Scientist: Which surface of the target does this nanobody cover?

Colleague: A helical stretch and a neighbouring loop on the D-alanyl carrier protein from Arachnia. All structures and binding effects here are computed, and would need experiments to confirm them.

Scientist: The target sequence is: MKAKVSSLLVGVCGTEEILAEPDLDLFEAGLMDSMGFVELLYGLETELDVVISPTEVDRDDVSTLNKIVALVSERS

The starting nanobody is: QLQLVESGGGLVQAGGSMRLSCAASRNIEGFLLGWHRQAPGKQRELVAKIFKDETDYADSVKGRFTISRDNTKNTVYLQMNSLKVEDTAVYYCAALDVKLKELYWGQGTQVTVSS

Numbering is sequential along each chain, with no antibody scheme. Are the binder swaps Leu33 to Val in CDR1 and Lys101 to Pro in CDR3 expected to improve, impair or maintain binding?

Colleague: The start has no reliable placement, so its contacts are unknown. The pair is predicted to improve binding, and this candidate becomes the working design. Val33 grazes target Tyr42, and Pro101 rests against target Ser53 and Pro54. Proline may stiffen CDR3, though either swap could be responsible.

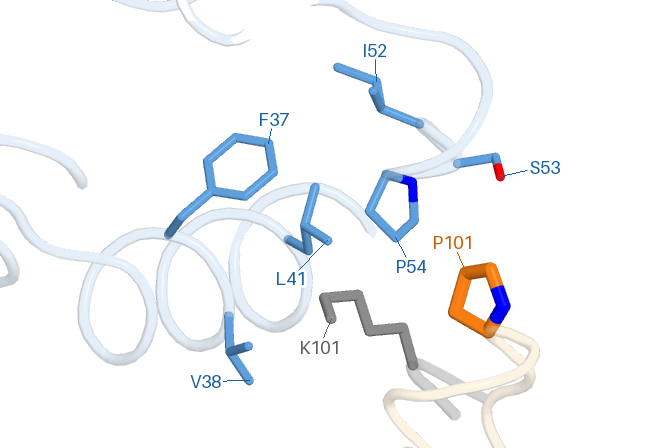
Lys101 to Pro, old side chain gray and new orange, with target residues including Ser53 and Pro54 in blue. Dashes in these pictures mark polar contacts in a single prediction; only those that persist from model to model count as bonds in the text.

Scientist: Binder Leu96 and Leu103 both lie against target Tyr42, and Leu103 also meets its Glu45 and Thr46. Is binding lower or higher after Leu96 to Gly and Leu103 to Ile?

Colleague: Much lower, by prediction, with no dependable pose. Removing one leucine's side chain and reshaping the other probably spoils the packing around the tyrosine.

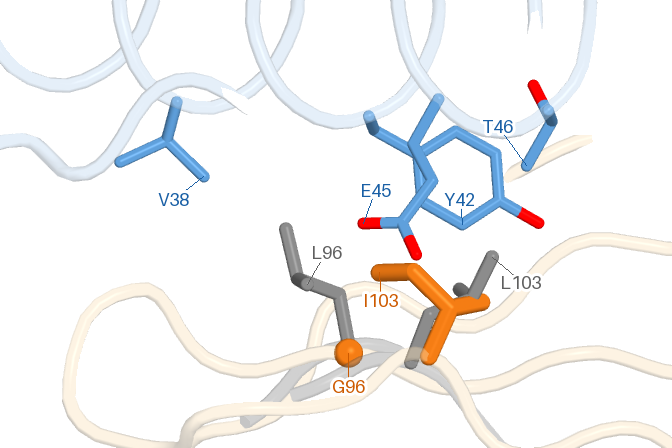
Leu96 to Gly and Leu103 to Ile, overlaid on the earlier pose near target Val38, Tyr42, Glu45 and Thr46.

Scientist: In CDR3, Val98 contacts target Val38. Would you classify Val98 to Lys as affinity-enhancing, affinity-reducing or neutral?

Colleague: Strongly affinity-enhancing in the model, so it carries forward. Lys98 only brushes target Val38, Pro54 and Thr55. Binder Leu96 gains target Val38 and Pro54, and binder Phe51 gains target Glu39. Meanwhile, binder Lys49 loses its packing and salt bridge with that glutamate, and binder Glu54 leaves target Met35. The benefit may come from this resettling.

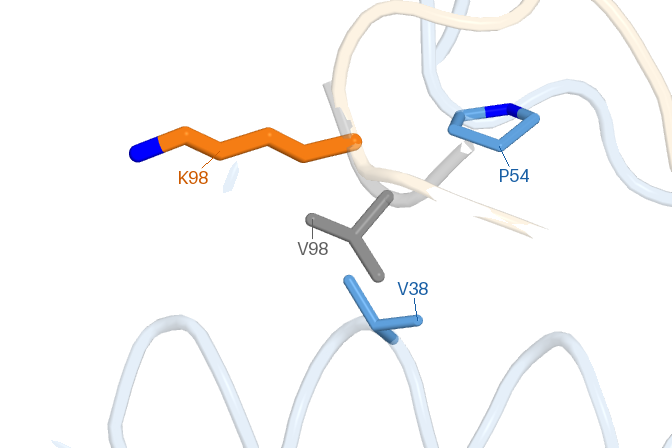
Val98 to Lys near target Val38 and Pro54, with the old binder overlaid on the new pose.

Scientist: Phe31 in CDR1 has no steady contact, while Phe51 in CDR2 covers target Met35, Val38 and Glu39. Is a candidate with Phe31 to Ala and Phe51 to Gln predicted to bind more strongly?

Colleague: Yes, it appears to, and it becomes the working design. Ala31 makes no steady contact either, while Gln51 lies against target Met35 and hydrogen-bonds to its backbone. Binder Lys49 regains its salt bridge, and binder Glu54 returns to Met35, away from the like charge of target Glu39. Binder Leu32 loses target Val38. Better polar pairing is a plausible reason, but neither swap is isolated.

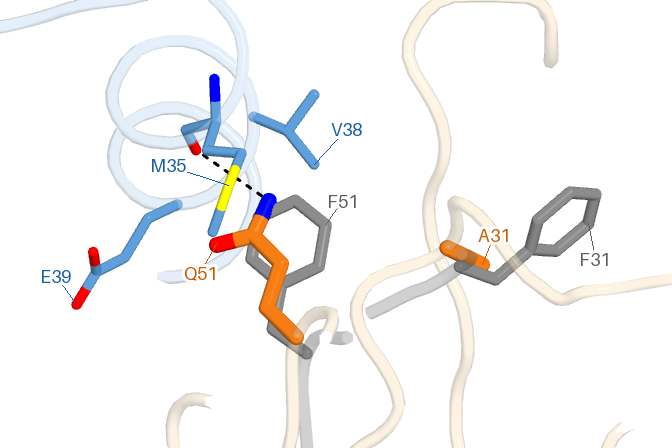
Phe31 to Ala and Phe51 to Gln, with target Met35, Val38 and Glu39.

Scientist: Binder Gly34 and Pro101 make backbone hydrogen bonds to target Tyr42 and Ser53, respectively. True or false: with Gly34 to Ile and Pro101 to Phe, predicted binding falls below the working design's.

Colleague: True, it is predicted to bind far less well, and no clear pose emerges. The added bulk may disrupt those close backbone approaches.

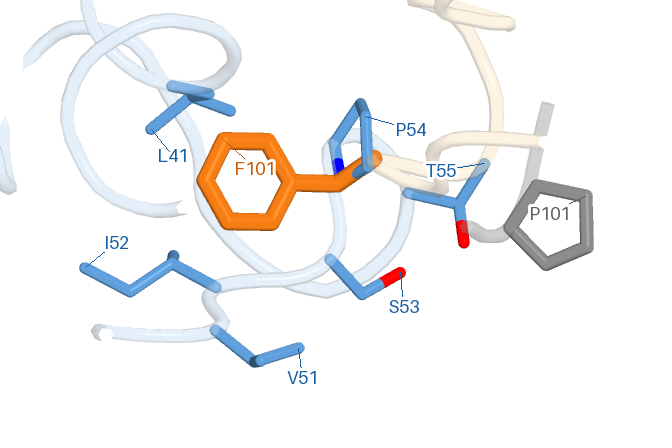
Pro101 to Phe, overlaid on the earlier pose near target Leu41, Ser53 and Pro54.

Scientist: In CDR2, Lys49 pairs with target Glu39 and Glu54 touches target Met35. What is your estimate for Lys49 to His with Glu54 to Phe?

Colleague: It is expected to impair binding severely, leaving the placement uncertain. Histidine, shorter and mostly neutral, probably cannot keep the salt bridge, and phenylalanine may add crowding.

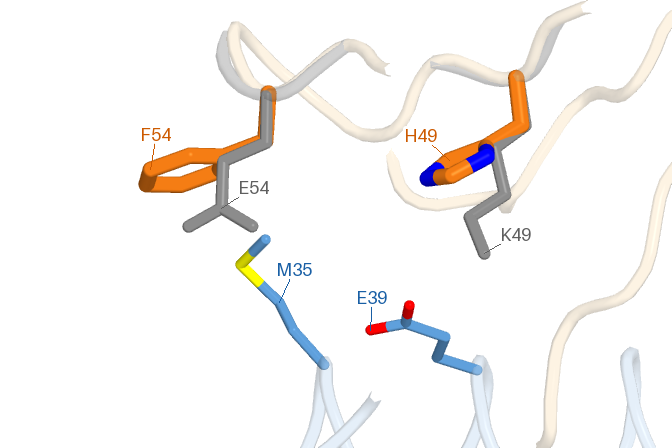
Lys49 to His and Glu54 to Phe, overlaid on the earlier pose near target Met35 and Glu39.

Scientist: Binder Lys98 now skims target Ser34, Phe37, Val38, Pro54 and Thr55. Is binding lower or higher with Lys98 to Val plus Lys49 to His at the salt bridge?

Colleague: Much lower in the prediction, without a trustworthy pose. This reverses a favorable swap and probably sacrifices the charge pair too.

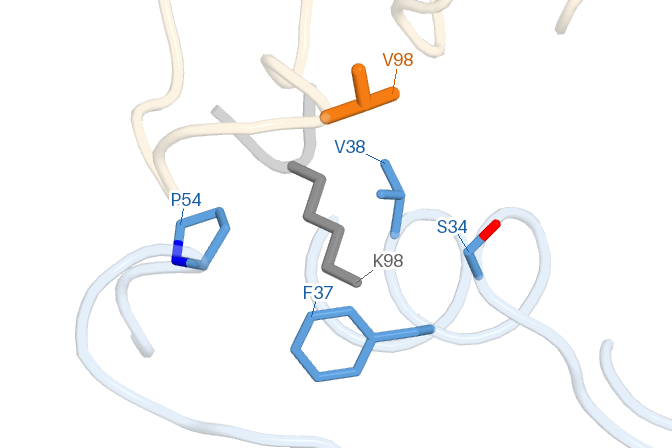
Lys98 to Val, overlaid on the earlier pose near target Ser34, Phe37, Val38 and Pro54.

Scientist: Leu100 in CDR3 grazes target Pro54 and Thr55. How would you classify Leu100 to Asp?

Colleague: Neutral for predicted affinity, so leucine stays. Asp100 lightly contacts the same residues plus target Ser53, suggesting that this position need not be hydrophobic.

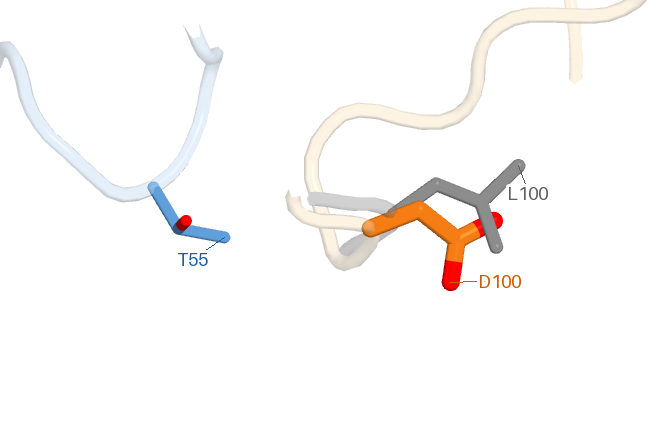
Leu100 to Asp, with target Thr55.

Scientist: Asp97 in CDR3 just reaches target Val38 and Pro54. Is the Asp97 to Leu candidate predicted to bind more strongly?

Colleague: No, it is predicted to bind far more weakly, with no settled pose. Such light contacts don't explain that; perhaps aspartate supports the loop's shape.

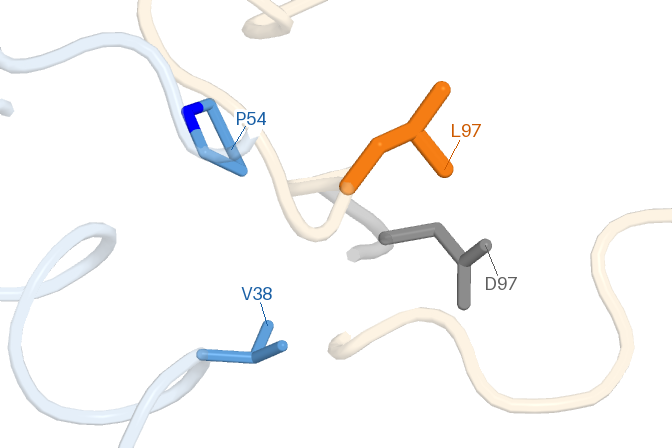
Asp97 to Leu, overlaid on the earlier pose near target Val38 and Pro54.

Scientist: Ala94 in CDR3 sits against target Tyr42. True or false: Ala94 to Asn, with Asp97 to Trp at that light contact, is expected to weaken binding.

Colleague: True, and greatly, in the model. No convincing pose remains. Asparagine may fit poorly beside the tyrosine, though losing Asp97 could suffice.

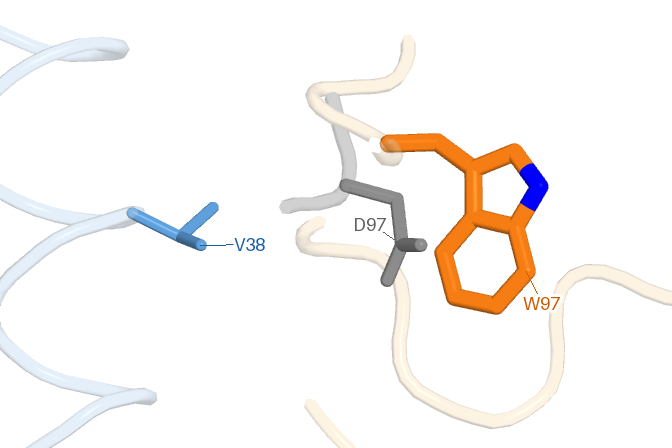
Asp97 to Trp, overlaid on the earlier pose near target Val38.

Scientist: Binder Lys98 brushes the target's helix and loop, and binder Pro101 hydrogen-bonds to target Ser53. What do you estimate for Lys98 to Tyr with Pro101 to Met?

Colleague: It is predicted to impair binding greatly. Both new residues meet target Val38, and Met101 also reaches target Leu41 and Pro54. Binder Leu103 gains target Thr46. However, the Ser53 bond disappears, binder Glu54 loses target Met35, and binder Leu96 loses target Pro54. The new packing apparently cannot compensate.

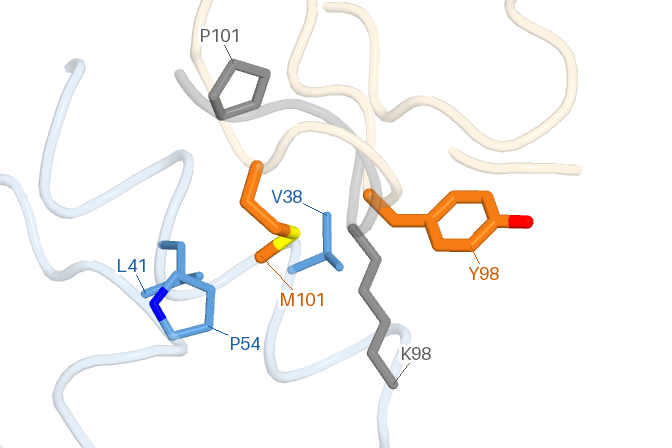
Lys98 to Tyr and Pro101 to Met near target Val38, Leu41 and Pro54, with the old binder overlaid on the new pose.

Scientist: Binder Glu54 rests on target Met35. Is binding lower or higher after Glu54 to Gln?

Colleague: Neither; the prediction is essentially the same, and glutamate stays. The similarly sized glutamine keeps that contact, so the charge seems dispensable.

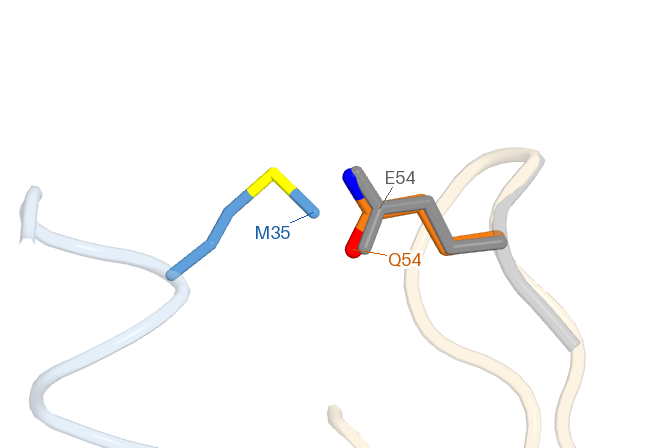
Glu54 to Gln, with target Met35.

Scientist: Binder Val33 grazes target Tyr42, and binder Asp97 skims target Val38 and Pro54. How would you classify Val33 to Ala with Asp97 to Phe?

Colleague: Strongly affinity-reducing, as computed. Ala33 still brushes the tyrosine, Phe97 keeps only a light touch on the proline, and binder Leu32 gains target Val38. These contacts explain little, though the result fits a need for Asp97.

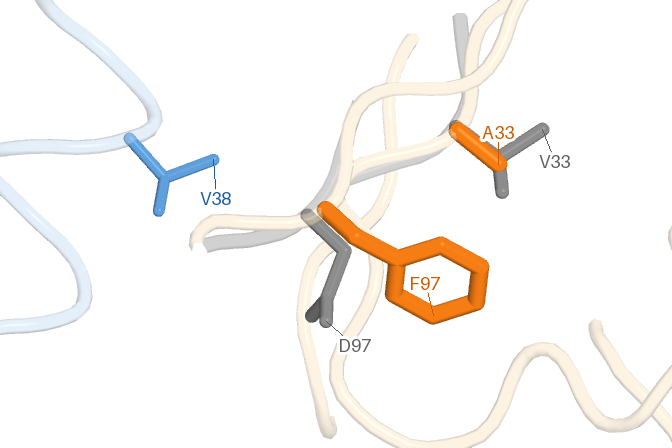
Val33 to Ala and Asp97 to Phe, with target Val38.

Scientist: Binder Leu32 contacts target Glu39 and Tyr42, and binder Ala94 meets that tyrosine too. Is Leu32 to Gly with Ala94 to Val predicted to strengthen binding?

Colleague: No, modelled binding is far weaker, and the placement is unresolved. Glycine may leave a gap while valine crowds the ring.

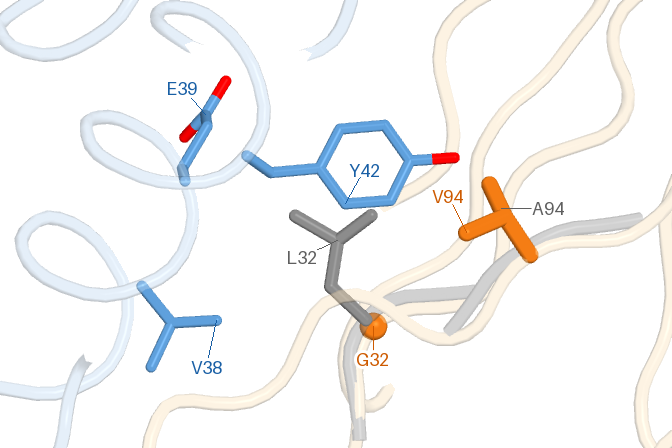
Leu32 to Gly and Ala94 to Val, overlaid on the earlier pose near target Val38, Glu39 and Tyr42.

Scientist: Binder Leu103 lies along target Tyr42 and Glu45, and binder Asp97 has its same light contacts. True or false: with Asp97 to Trp and Leu103 to His, the nanobody is no longer expected to bind as well.

Colleague: True, predicted binding drops sharply, with no reliable pose. The more polar histidine may pack poorly, but replacing Asp97 again confounds the result.

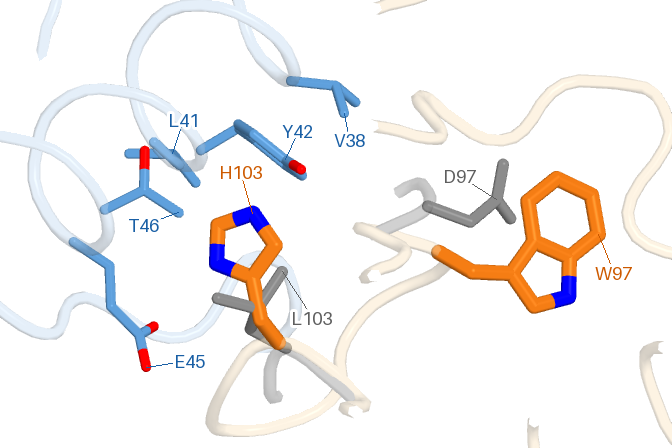
Asp97 to Trp and Leu103 to His, overlaid on the earlier pose near target Val38, Tyr42 and Glu45.

Scientist: Binder Leu100 still brushes target Pro54 and Thr55. Is Leu100 to Asn predicted to improve, impair or maintain binding?

Colleague: It is expected to impair it severely. Asn100 has no stable target contact. Since aspartate is tolerated, lost hydrophobicity is not enough to explain this, and the cause is unclear.

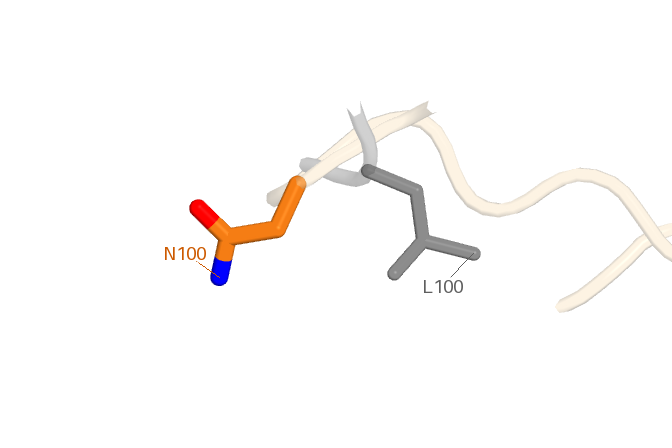
Leu100 to Asn, with no target residue close enough to draw.

Scientist: Binder Gly34 hydrogen-bonds to target Tyr42, and binder Gln51 to target Met35. Is binding lower or higher after Gly34 to Trp and Gln51 to Lys?

Colleague: Far lower, by prediction, and the pose is uncertain. Tryptophan probably lacks room, and lysine may not reproduce glutamine's bond.

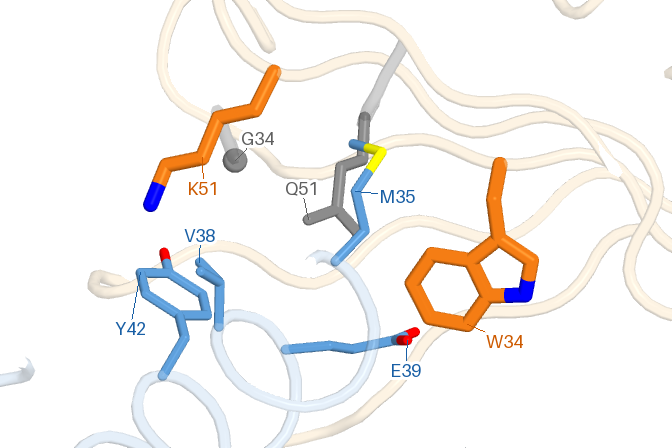
Gly34 to Trp and Gln51 to Lys, with target Met35, Val38, Glu39 and Tyr42.

Scientist: Binder Gly34 and Leu103 both meet target Tyr42. How would you classify Gly34 to Asp with Leu103 to Phe?

Colleague: Strongly affinity-reducing in the model, without a dependable placement. Either larger side chain could crowd the tyrosine, and burying a charge may cost more still.

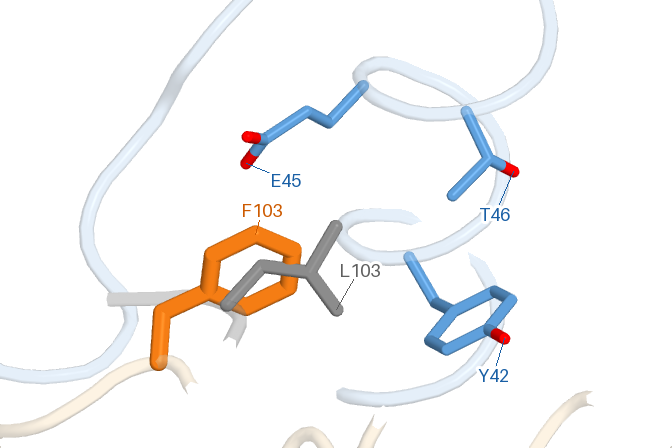
Leu103 to Phe, overlaid on the earlier pose near target Tyr42, Glu45 and Thr46.

Scientist: Which design comes out best overall?

Colleague: The one carrying Phe31 to Ala, Leu33 to Val, Phe51 to Gln, Val98 to Lys and Lys101 to Pro. It has a confidently modelled interface and far better predicted binding than the start.

Its sequence is: QLQLVESGGGLVQAGGSMRLSCAASRNIEGALVGWHRQAPGKQRELVAKIQKDETDYADSVKGRFTISRDNTKNTVYLQMNSLKVEDTAVYYCAALDKKLPELYWGQGTQVTVSS

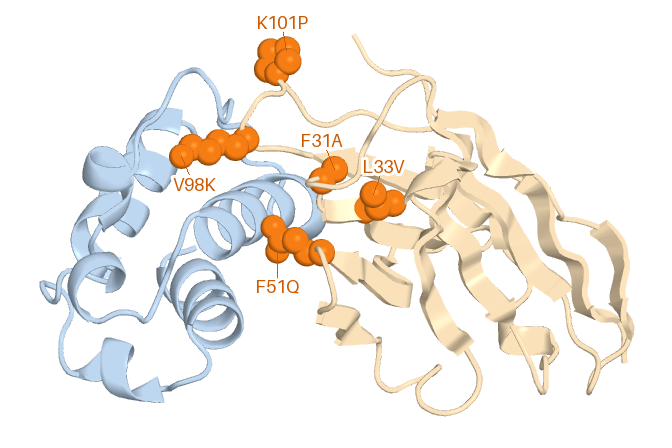
The final complex, target pale blue and binder pale orange, with side chains that differ from the start as orange spheres.

Scientist: So what does this target want from a binder?

Colleague: The predictions favor a snug enclosure for target Tyr42. On the binder, that means small Gly34 and Ala94, aliphatic Leu32, Leu96 and Leu103, and a hydrogen bond from framework His36, which joins Trp105 against target Thr46.

Around that core they favor polar partners: positive Lys49 for target Glu39, Gln51 for the backbone of target Met35, and Pro101's backbone for target Ser53. They also favor keeping binder Asp97 and Lys98, despite their light contacts.

Binder position 54 tolerates glutamine, and position 100 accepts aspartate but not asparagine. The predictions argue against bulk at binder positions 34 and 94, large hydrophobic residues at 97 or 101, and altering the leucines around the tyrosine, although most of those warnings rest on paired swaps.